# Interface mutations in a minibinder against an NAD-dependent epimerase/dehydratase

The starting design was a helical, 90-residue minibinder set against an NAD-dependent epimerase/dehydratase family protein. All structures and outcomes described here were computed, and none was measured in an assay.

Target sequence: MSQTAVVVGATGVVGRALVDRLSRHPNIDQIRTLTRRPAPHPSAKVDNRVIDFDHLSQYGELMRGDLLFSCLGTTKKQAGSIQAQRKVDVTYQWRIAELAAEQGVGHYLLVSASGADAHSRSPYLKMKGELEQRVQSLPFNRISLFQPSLLLGQRSDFRPGETLAALVMPLLCRLPGLRRYRPILGDQVAAKMVAVSQSPGHPIETFRLDALFDIEEHR

Starting binder sequence: SPPSREELREVFIIVIEAAMERSENGELDLDEFLNAFEDFLEQYGDVDFEEEGLDASEMTPEEMFDLANDNLSSENLAILVMYLMEELAQ

This is the structural model for those sequences.
């Protein structure tokens, strides 16, 4: 089966790893990345399109495909204000999802966050929860929500503090419920998203915390 | 469910004190570690350190915990503790 994946947030922590993994997947024929600035990729499957996120209506045709991976996100610090953060995290992602549904995309896959809740006192978690709710009103055949703990970058980091294992490991052993809240690599989230996109599932599914480490489908 | 806030307090204090000790030994950049703490609270807890006149480098471990505990859900507090453990291992 030959599929087209549309990816927003392709240069972010999850999105970079996701495009790499999709490019190697035999079922993925084309990957259209939508970015604010040029983001070329060495795979011939990747068709990078620079778009103006403030004027999305003119780009509806670019939203066509089988899968939409929605991996946009910023911080208040990077965006400069909560309003600017909301524009990226909610407004752009919502509008793109709406256009993709109009173009016949059947499966929407969203990177959200653990604790996402439209009633949260945290503006960040509130935005994540609001987006989760809004996209469920769209006529996708399948919606998959991924709620990771804190995201880490790529695992090329040297760990000079490993001699502290004697301090950290006993704490983890005494509080086994703490382990499930450990940070997660963007590549691990990407691996789970690809696996879910290529496996059968329910029309609406949420994968949070430990579930993101389980690549095999469990029912 | 996450560990209790009291259990998280005990672990949090140990992690902060370990970071301070490693910094004194030249093994950890404390400013970078405390920036990770501040960034987390700004994103997950809606705490604006600059606007509120707060500086983690001037706080005790107990004061840092109280700020986090007052502004985070139990789940996010657990996430913070795990994040700081990872930063400590850097």
């Amino acid at each position: 089966m030959s599929q087209t994946a549309v990816v927003v947030g392709a240069t972010g922590v999850v999105g970079r790893a996701l495009v790499d993994r999709l490019s190697r997947h035999p079922n993925i024929d084309q990957i259209r990345t939508l970015t604010r600035r040029p983001a070329p990729h060495p795979s011939a499957k990747v068709d990078n399109r620079v778009i103006d996120f403030d004027h999305l209506s003119q780009y509806g045709e670019l939203m066509r495909g089988d899968l939409l991976f929605s991996c946009l996100g910023t911080t208040k610090k990077q965006a400069g204000s909560i309003q600017a953060q909301r524009k990226v995290d909610v407004t752009y992602q919502w509008r793109i999802a709406e256009l993709a549904a109009e173009q016949g995309v059947g499966h929407y896959l969203l990177v959200s966050a653990s604790g996402a809740d439209a009633h949260s006192r945290s503006p960040y978690l509130k935005m994540k929860g609001e987006l989760e709710q809004r996209v469920q009103s769209l006529p996708f055949n399948r919606i998959s929500l991924f709620q990771p703990s804190l995201l880490l970058g790529q695992r090329s980091d040297f760990r000079p503090g490993e001699t502290l294992a004697a301090l950290v490991m006993p704490l983890l052993c005494r509080l086994p419920g703490l382990r499930r809240y450990r940070p997660i690599l963007g590549d691990q989230v990407a691996a789970k998203m690809v696996a879910v996109s290529q496996s059968p599932g329910h029309p609406i599914e949420t994968f949070r915390l430990d579930a993101l480490f389980d690549i095999e489908e469990h029912r | 469910s996450p560990p209790s806030r009291e259990e998280l307090r005990e672990v949090f204090i140990i992690v902060i004190e370990a970071a301070m000790e490693r910094s004194e030994n030249g093994e950890l950049d404390l400013d970078e570690f405390l920036n990770a703490f501040e960034d987390f609270l700004e994103q997950y807890g809606d705490v604006d350190f600059e606007e509120e006149g707060l500086d983690a480098s001037e706080m005790t471990p107990e004061e840092m915990f109280d700020l986090a505990n007052d502004n985070l859900s139990s789940e996010n507090l657990a996430i913070l503790v795990m994040y700081l453990m990872e930063e400590l291992a850097q």

In the modelled complex, the binder's N-terminal loop and first helix lay along a hydrophobic stretch that included target Leu171, Leu175 and Leu178. Its second helix met target Lys77, Tyr124 and Leu150, and its fourth ran across target Tyr181. Each mutant was made from, and compared with, the best design so far, termed the parent. Mutations always refer to binder positions.

## 1. p.Asn76Gln

The mutation p.Asn76Gln lengthened a fourth-helix amide side chain that had only grazed target Ser114 and Leu125. According to the structural model, it increased binding, and the mutant became the parent. Gln76 rested against target Leu125, which binder Tyr44 no longer contacted. The extra methylene probably supplied the reach that asparagine lacked.

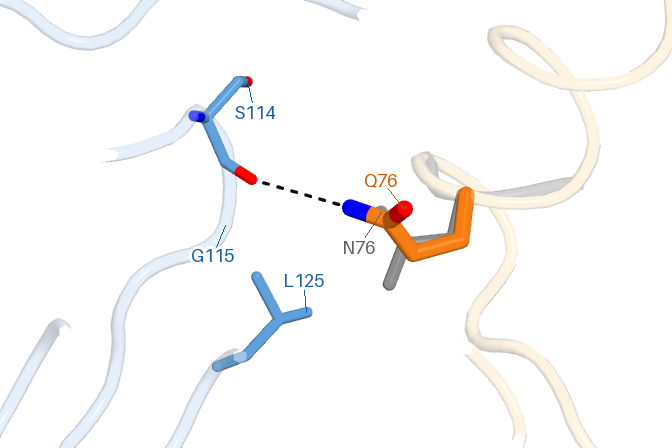
The p.Asn76Gln site, with the old side chain in gray, the new one in orange, and target Ser114, Gly115 and Leu125 in blue. Each close-up shows one of several predicted models, with close polar atoms joined by dashes; the description keeps to bonds found in a majority of the models.

## 2. p.Asp48Leu

Binder Asp48, a loop residue only marginally in contact with target Lys76 in this parent, was replaced by leucine. For binding, the mutation was predicted to be inconsequential, and it was not kept. Leu48 merely brushed the same lysine, suggesting a position too peripheral for charge or hydrophobicity to matter much.

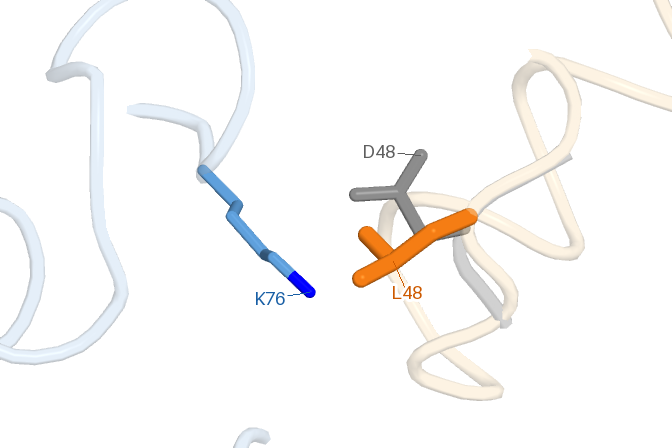
The p.Asp48Leu site with target Lys76.

## 3. p.Glu42Asp and p.Ala89Leu

This mutant combined p.Glu42Asp, which shortened a second-helix acid paired with target Lys77, and p.Ala89Leu, which enlarged a fourth-helix residue touching target Leu164. Under these mutations, the predicted affinity moved upward, and both were carried forward.

Asp42 formed its salt bridge with target Lys76 instead, Leu89 spread across target Pro160, Leu164 and Val168, and binder Tyr44 regained target Leu125. Fuller burial of a hydrophobic patch was a plausible cause, but so was the rearranged charge pair, and neither mutation was tested alone.

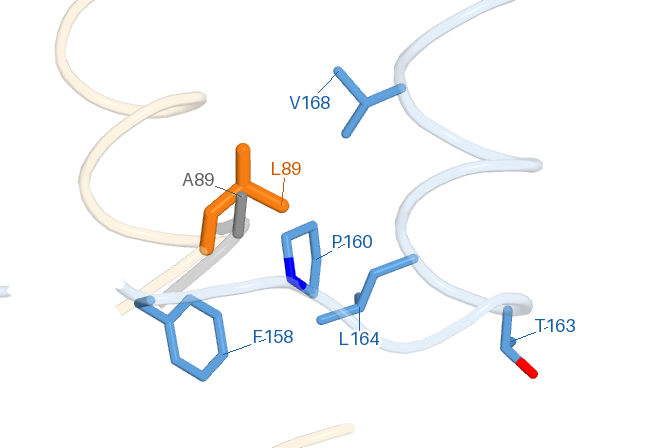
The p.Ala89Leu site with target Phe158, Pro160, Thr163, Leu164 and Val168.

## 4. p.Pro3Leu

In the binder's N-terminal loop, p.Pro3Leu replaced a proline nestled against target Leu175, Gly177 and Leu178. According to the model, it greatly decreased binding, so the parent was retained. Leu3 still met the target leucines but not Gly177, and binder Pro2 came away from target Tyr181. The proline ring, which restricts backbone rotation, may have held the loop in a shape that hydrophobicity alone could not maintain.

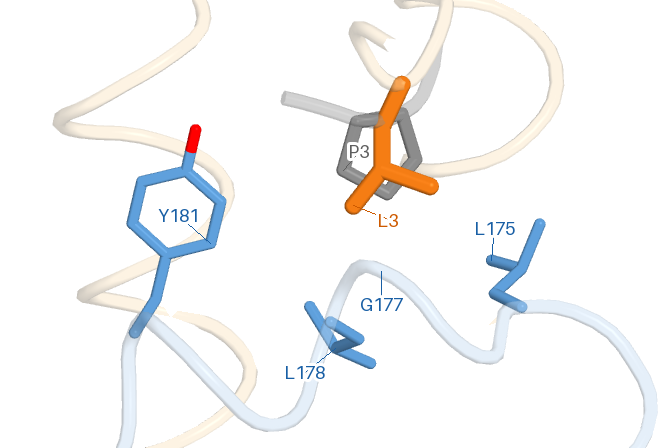
The p.Pro3Leu site with target Leu175, Gly177, Leu178 and Tyr181.

## 5. p.Ala78Met

Binder Ala78, whose methyl group lay against target Tyr181 from the fourth helix, was changed to methionine. The mutation was predicted to be very harmful to binding and was discarded. Met78 reached target Leu178 as well as Tyr181, but binder Pro2 lost its contact with that tyrosine. The longer side chain probably crowded a site that was already well filled, displacing the N-terminal loop.

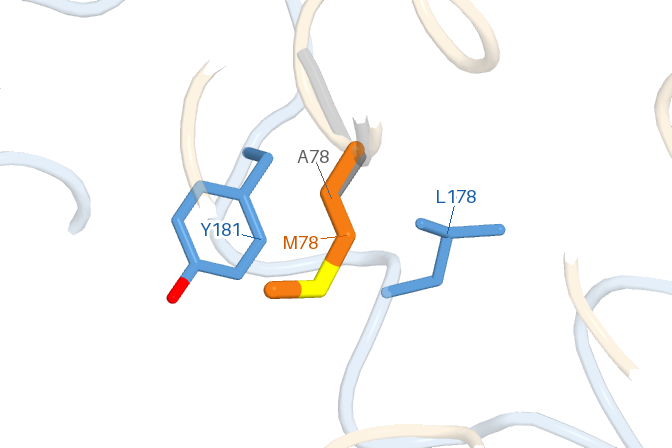
The p.Ala78Met site with target Leu178 and Tyr181.

## 6. p.Ala18Tyr and p.Glu75Trp

Here p.Ala18Tyr enlarged a first-helix residue that scarcely reached target Leu167, while p.Glu75Trp replaced a fourth-helix glutamate. That glutamate had hydrogen-bonded to target Ser114, leaned on target Tyr181 and formed a salt bridge with target Arg208.

Under this pair, the predicted affinity fell steeply, and neither mutation was kept. The binder could not be placed reliably, so no new contacts could be assigned. Loss of the glutamate's polar interactions or added bulk at either position might have been responsible.

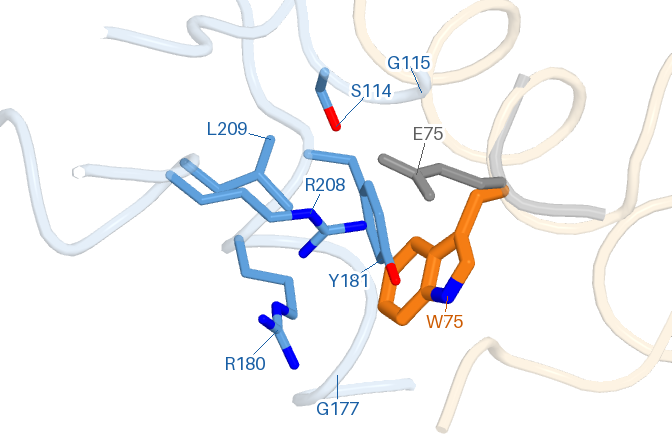
The p.Glu75Trp site, with the mutant laid onto the parent's pose, beside target Ser114, Gly115, Gly177, Arg180, Tyr181, Arg208 and Leu209.

## 7. p.Asp39Ser

The mutation p.Asp39Ser removed a second-helix carboxylate that formed a salt bridge with target Lys77. According to the model, it left binding essentially unaffected, and the parent stood. Ser39 had no stable partner on the target, and binder Tyr44 lost touch with target Leu125. The bridge apparently contributed little, as is common where water competes for both charges.

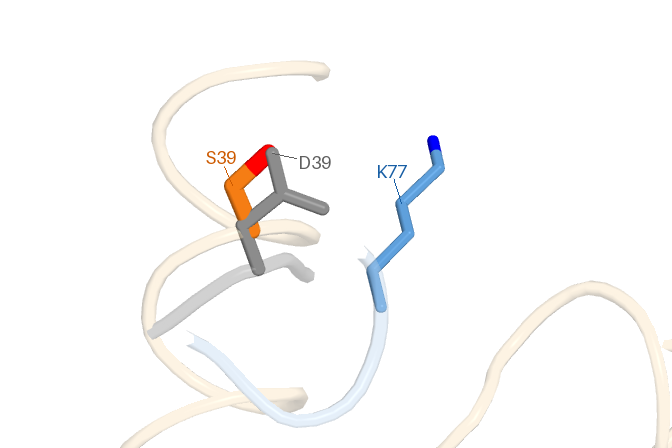
The p.Asp39Ser site with target Lys77.

## 8. p.Met82Arg

Binder Met82, seated in the fourth helix among target Leu172, Leu178, Tyr181 and Arg182, was replaced by arginine. For binding, the change was computed to be harmful, and it was rejected. Arg82 kept most of those neighbours and added target Pro183, but lost target Leu172. A charged guanidinium group probably suited this largely nonpolar site poorly, particularly beside a target arginine.

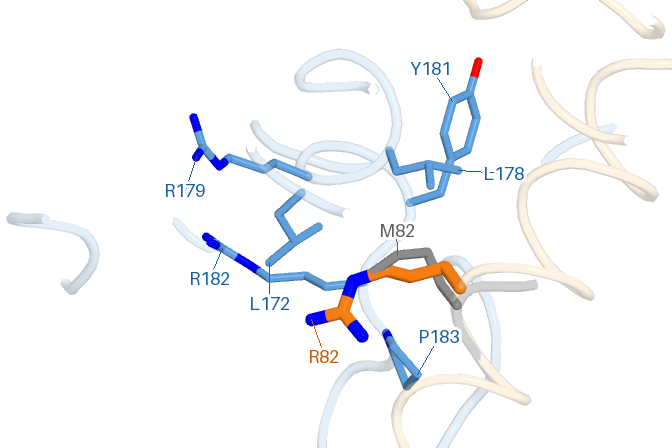
The p.Met82Arg site with target Leu172, Leu178, Arg179, Tyr181, Arg182 and Pro183.

## 9. p.Glu75Asn

The mutation p.Glu75Asn put a shorter, neutral amide in place of the glutamate that engaged target Ser114, Tyr181 and Arg208. Under it, the predicted affinity moved far downward, and the parent was retained.

Asn75 preserved the hydrogen bond to target Ser114 and the contact with target Tyr181, but not the salt bridge to target Arg208. Elsewhere, binder Gln43 gained a hydrogen bond to the backbone of target Lys76 and binder Gln76 gained one to target Ser122, while binder Tyr44 lost target Leu125. The missing charge pair was the likeliest cause, and the added hydrogen bonds evidently did not compensate.

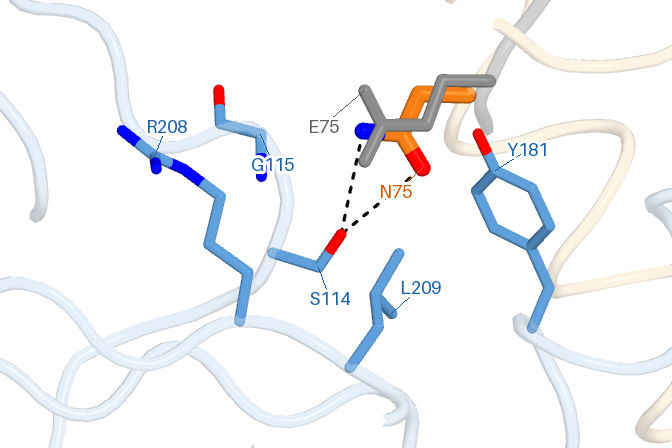
The p.Glu75Asn site with target Ser114, Gly115, Tyr181, Arg208 and Leu209.

## 10. p.Gln90Phe

The binder's last residue, Gln90, lightly touched target Phe158 and was changed to phenylalanine. According to the model, binding stayed about the same, and the mutation was not adopted. Phe90 lay along target Arg155, Ser156, Asp157 and Phe158. The broader contact may have brought no benefit because this loop is mostly polar and chain ends tend to be mobile.

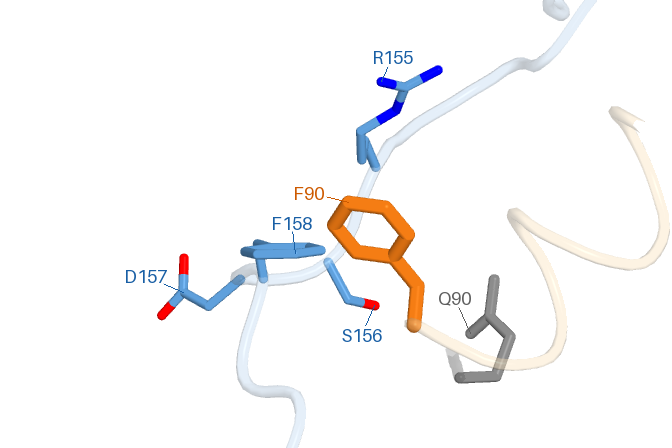
The p.Gln90Phe site with target Arg155, Ser156, Asp157 and Phe158.

## 11. p.Tyr44Ala

In the second helix, p.Tyr44Ala removed an aromatic ring that rested against target Tyr124, Leu125 and Leu150. It was predicted to harm binding and was dropped. Ala44 kept the position's backbone hydrogen bond to target Ser122 but none of the ring's packing, while binder Glu75 settled against target Ser114. The nonpolar surface covered by the tyrosine therefore seemed to matter.

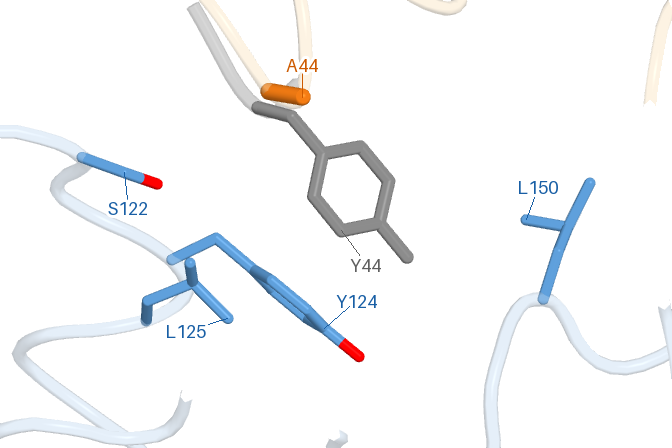
The p.Tyr44Ala site with target Ser122, Tyr124, Leu125 and Leu150.

## 12. p.Glu75Arg

The mutation p.Glu75Arg reversed the charge of the residue that contacted target Ser114 and Tyr181 and paired with target Arg208. The predicted affinity dropped sharply, and the parent was unchanged. The model found no dependable arrangement of the complex. Repulsion from target Arg208 was a reasonable inference, consistent with the other mutants that lacked an acid here.

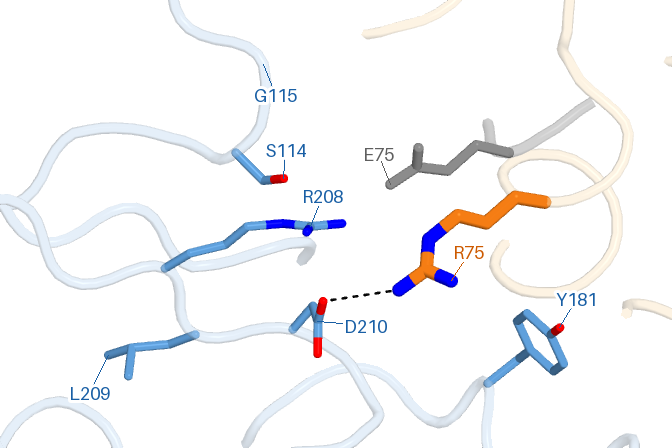
The p.Glu75Arg site with target Ser114, Gly115, Tyr181, Arg208, Leu209 and Asp210.

## 13. p.Asp39Trp

Binder Asp39, the salt-bridge partner of target Lys77, was next replaced by tryptophan. According to the model, this made no appreciable difference to binding, and it was not carried forward. Trp39 lay against target Leu150 instead, and binder Val81 gained contact with target Leu178. Since aspartate, serine and tryptophan fared alike, the position appeared tolerant of changes in both size and polarity.

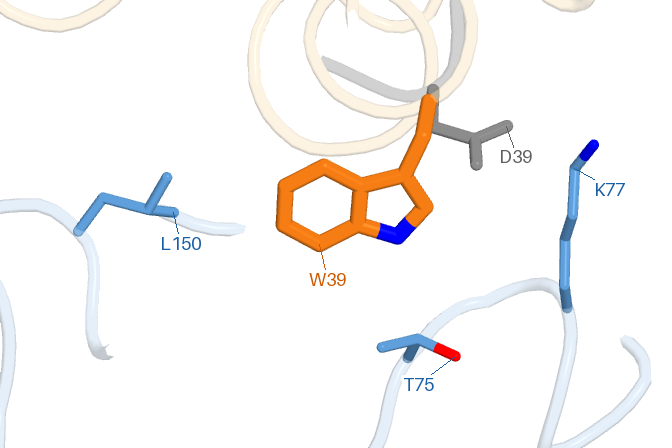
The p.Asp39Trp site with target Thr75, Lys77 and Leu150.

## 14. p.Tyr83Leu

The mutation p.Tyr83Leu shortened a fourth-helix side chain that spanned target Leu150 and Pro183. Its predicted effect on binding was harmful, so the parent remained. Leu83 still met target Leu150 but no longer Pro183, suggesting that a branched aliphatic group could not match tyrosine's reach or shape.

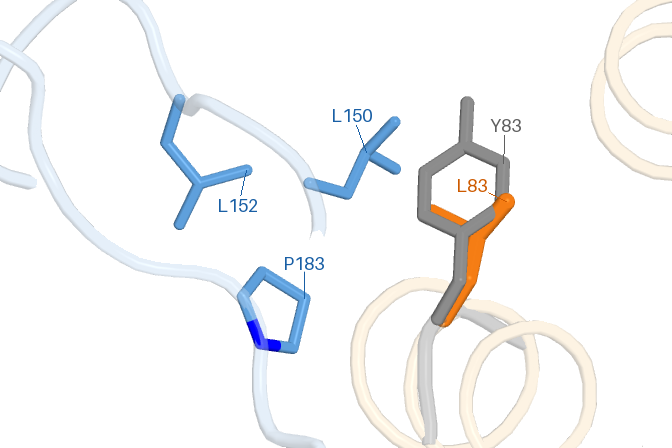
The p.Tyr83Leu site with target Leu150, Leu152 and Pro183.

## 15. p.Pro2Tyr

Binder Pro2, which lay against target Tyr181, was exchanged for tyrosine. Under this mutation, the computed affinity moved far downward, and the mutant was set aside. Its placement was too uncertain for contacts to explain the result. As at binder position 3, the loop may have depended on a compact, rigid proline.

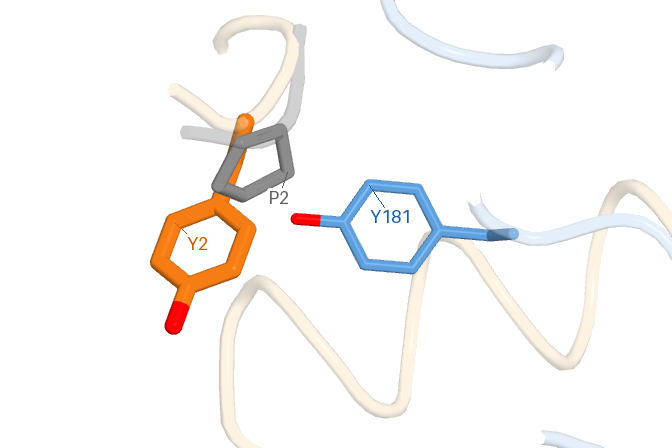
The p.Pro2Tyr site with target Tyr181.

## 16. p.Glu10Lys and p.Glu75Tyr

In this mutant, p.Glu10Lys reversed a first-helix charge paired with target Arg174, and p.Glu75Tyr replaced the acid facing target Ser114, Tyr181 and Arg208. According to the model, the combination greatly decreased binding, and it was discarded. No trustworthy pose emerged. Each mutation removed the partner of a target arginine, so their shares could not be separated, although the single mutants at position 75 suggested that losing that acid could have sufficed.

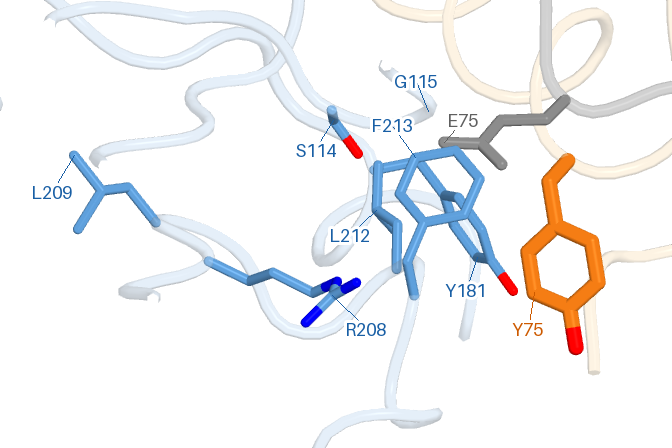
The p.Glu75Tyr site with target Ser114, Gly115, Tyr181, Arg208, Leu209, Leu212 and Phe213.

## 17. p.Tyr83Phe and p.Leu89Ala

The mutation p.Tyr83Phe took the hydroxyl from the ring touching target Leu150 and Pro183, while p.Leu89Ala reverted the leucine covering target Pro160, Leu164 and Val168. Together they were predicted to be harmful to binding, and neither was kept. Phe83 retained only target Leu150, and Ala89 made no persistent contact. The result fitted a useful role for binder Leu89, but the lost contact with target Pro183, also seen with p.Tyr83Leu, could equally have contributed.

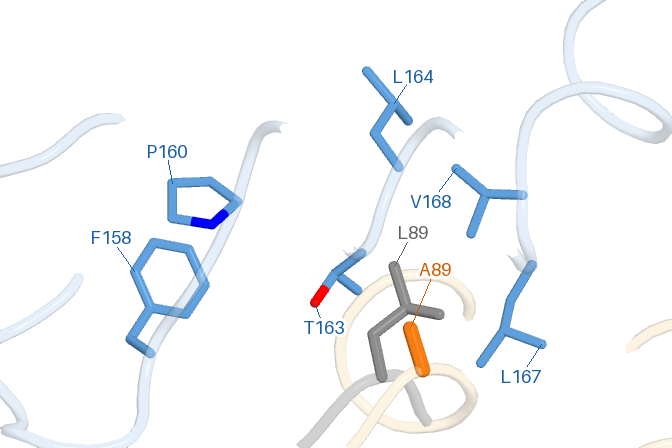
The p.Leu89Ala site with target Phe158, Pro160, Thr163, Leu164, Leu167 and Val168.

## 18. p.Glu86His

Binder Glu86, a fourth-helix acid lying against target Leu152, was changed to histidine. Under this mutation, the predicted affinity moved upward, and the mutant became the parent. His86 contacted both target Leu152 and Pro183, although binder Tyr44 lost target Leu125. A flat, mostly uncharged ring probably suited these nonpolar neighbours better than a carboxylate with no salt bridge to the target.

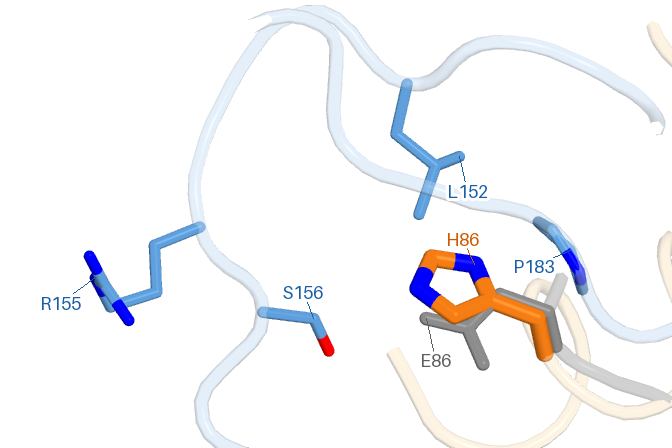
The p.Glu86His site with target Leu152, Arg155, Ser156 and Pro183.

## The resulting design and the target's preferences

The best design carried p.Glu42Asp, p.Asn76Gln, p.Glu86His and p.Ala89Leu. It was predicted to bind far better than the starting design, and its interface was modelled with confidence.

Final binder sequence: SPPSREELREVFIIVIEAAMERSENGELDLDEFLNAFEDFLDQYGDVDFEEEGLDASEMTPEEMFDLANDNLSSEQLAILVMYLMHELLQ

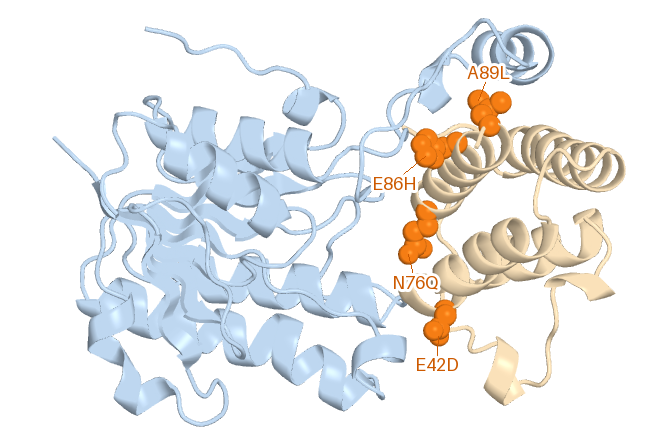
The final complex, with the target in pale blue, the binder in pale orange, and side chains that differ from the start as orange spheres.

Above all, the predictions favored preserving the binder residues around target Tyr181: prolines at positions 2 and 3, a small side chain at 78, and a glutamate at 75 to pair with target Arg208. They also favored nonpolar Met82 among the target's leucines, Tyr44 against target Tyr124 and Leu150, and Tyr83 beside target Leu150.

Predicted gains came with a longer amide at binder position 76, a histidine at 86 against target Leu152 and Pro183, and the combination of Asp42 near target Lys76 with Leu89 on target Leu164 and Val168. Binder positions 39, 48 and 90 accepted the substitutions tried without benefit, even where contacts grew. The changes to avoid, by these predictions, were removing the acid at 75, replacing either N-terminal proline, adding bulk at 78, placing a positive charge at 82, and trimming the tyrosines at 44 and 83.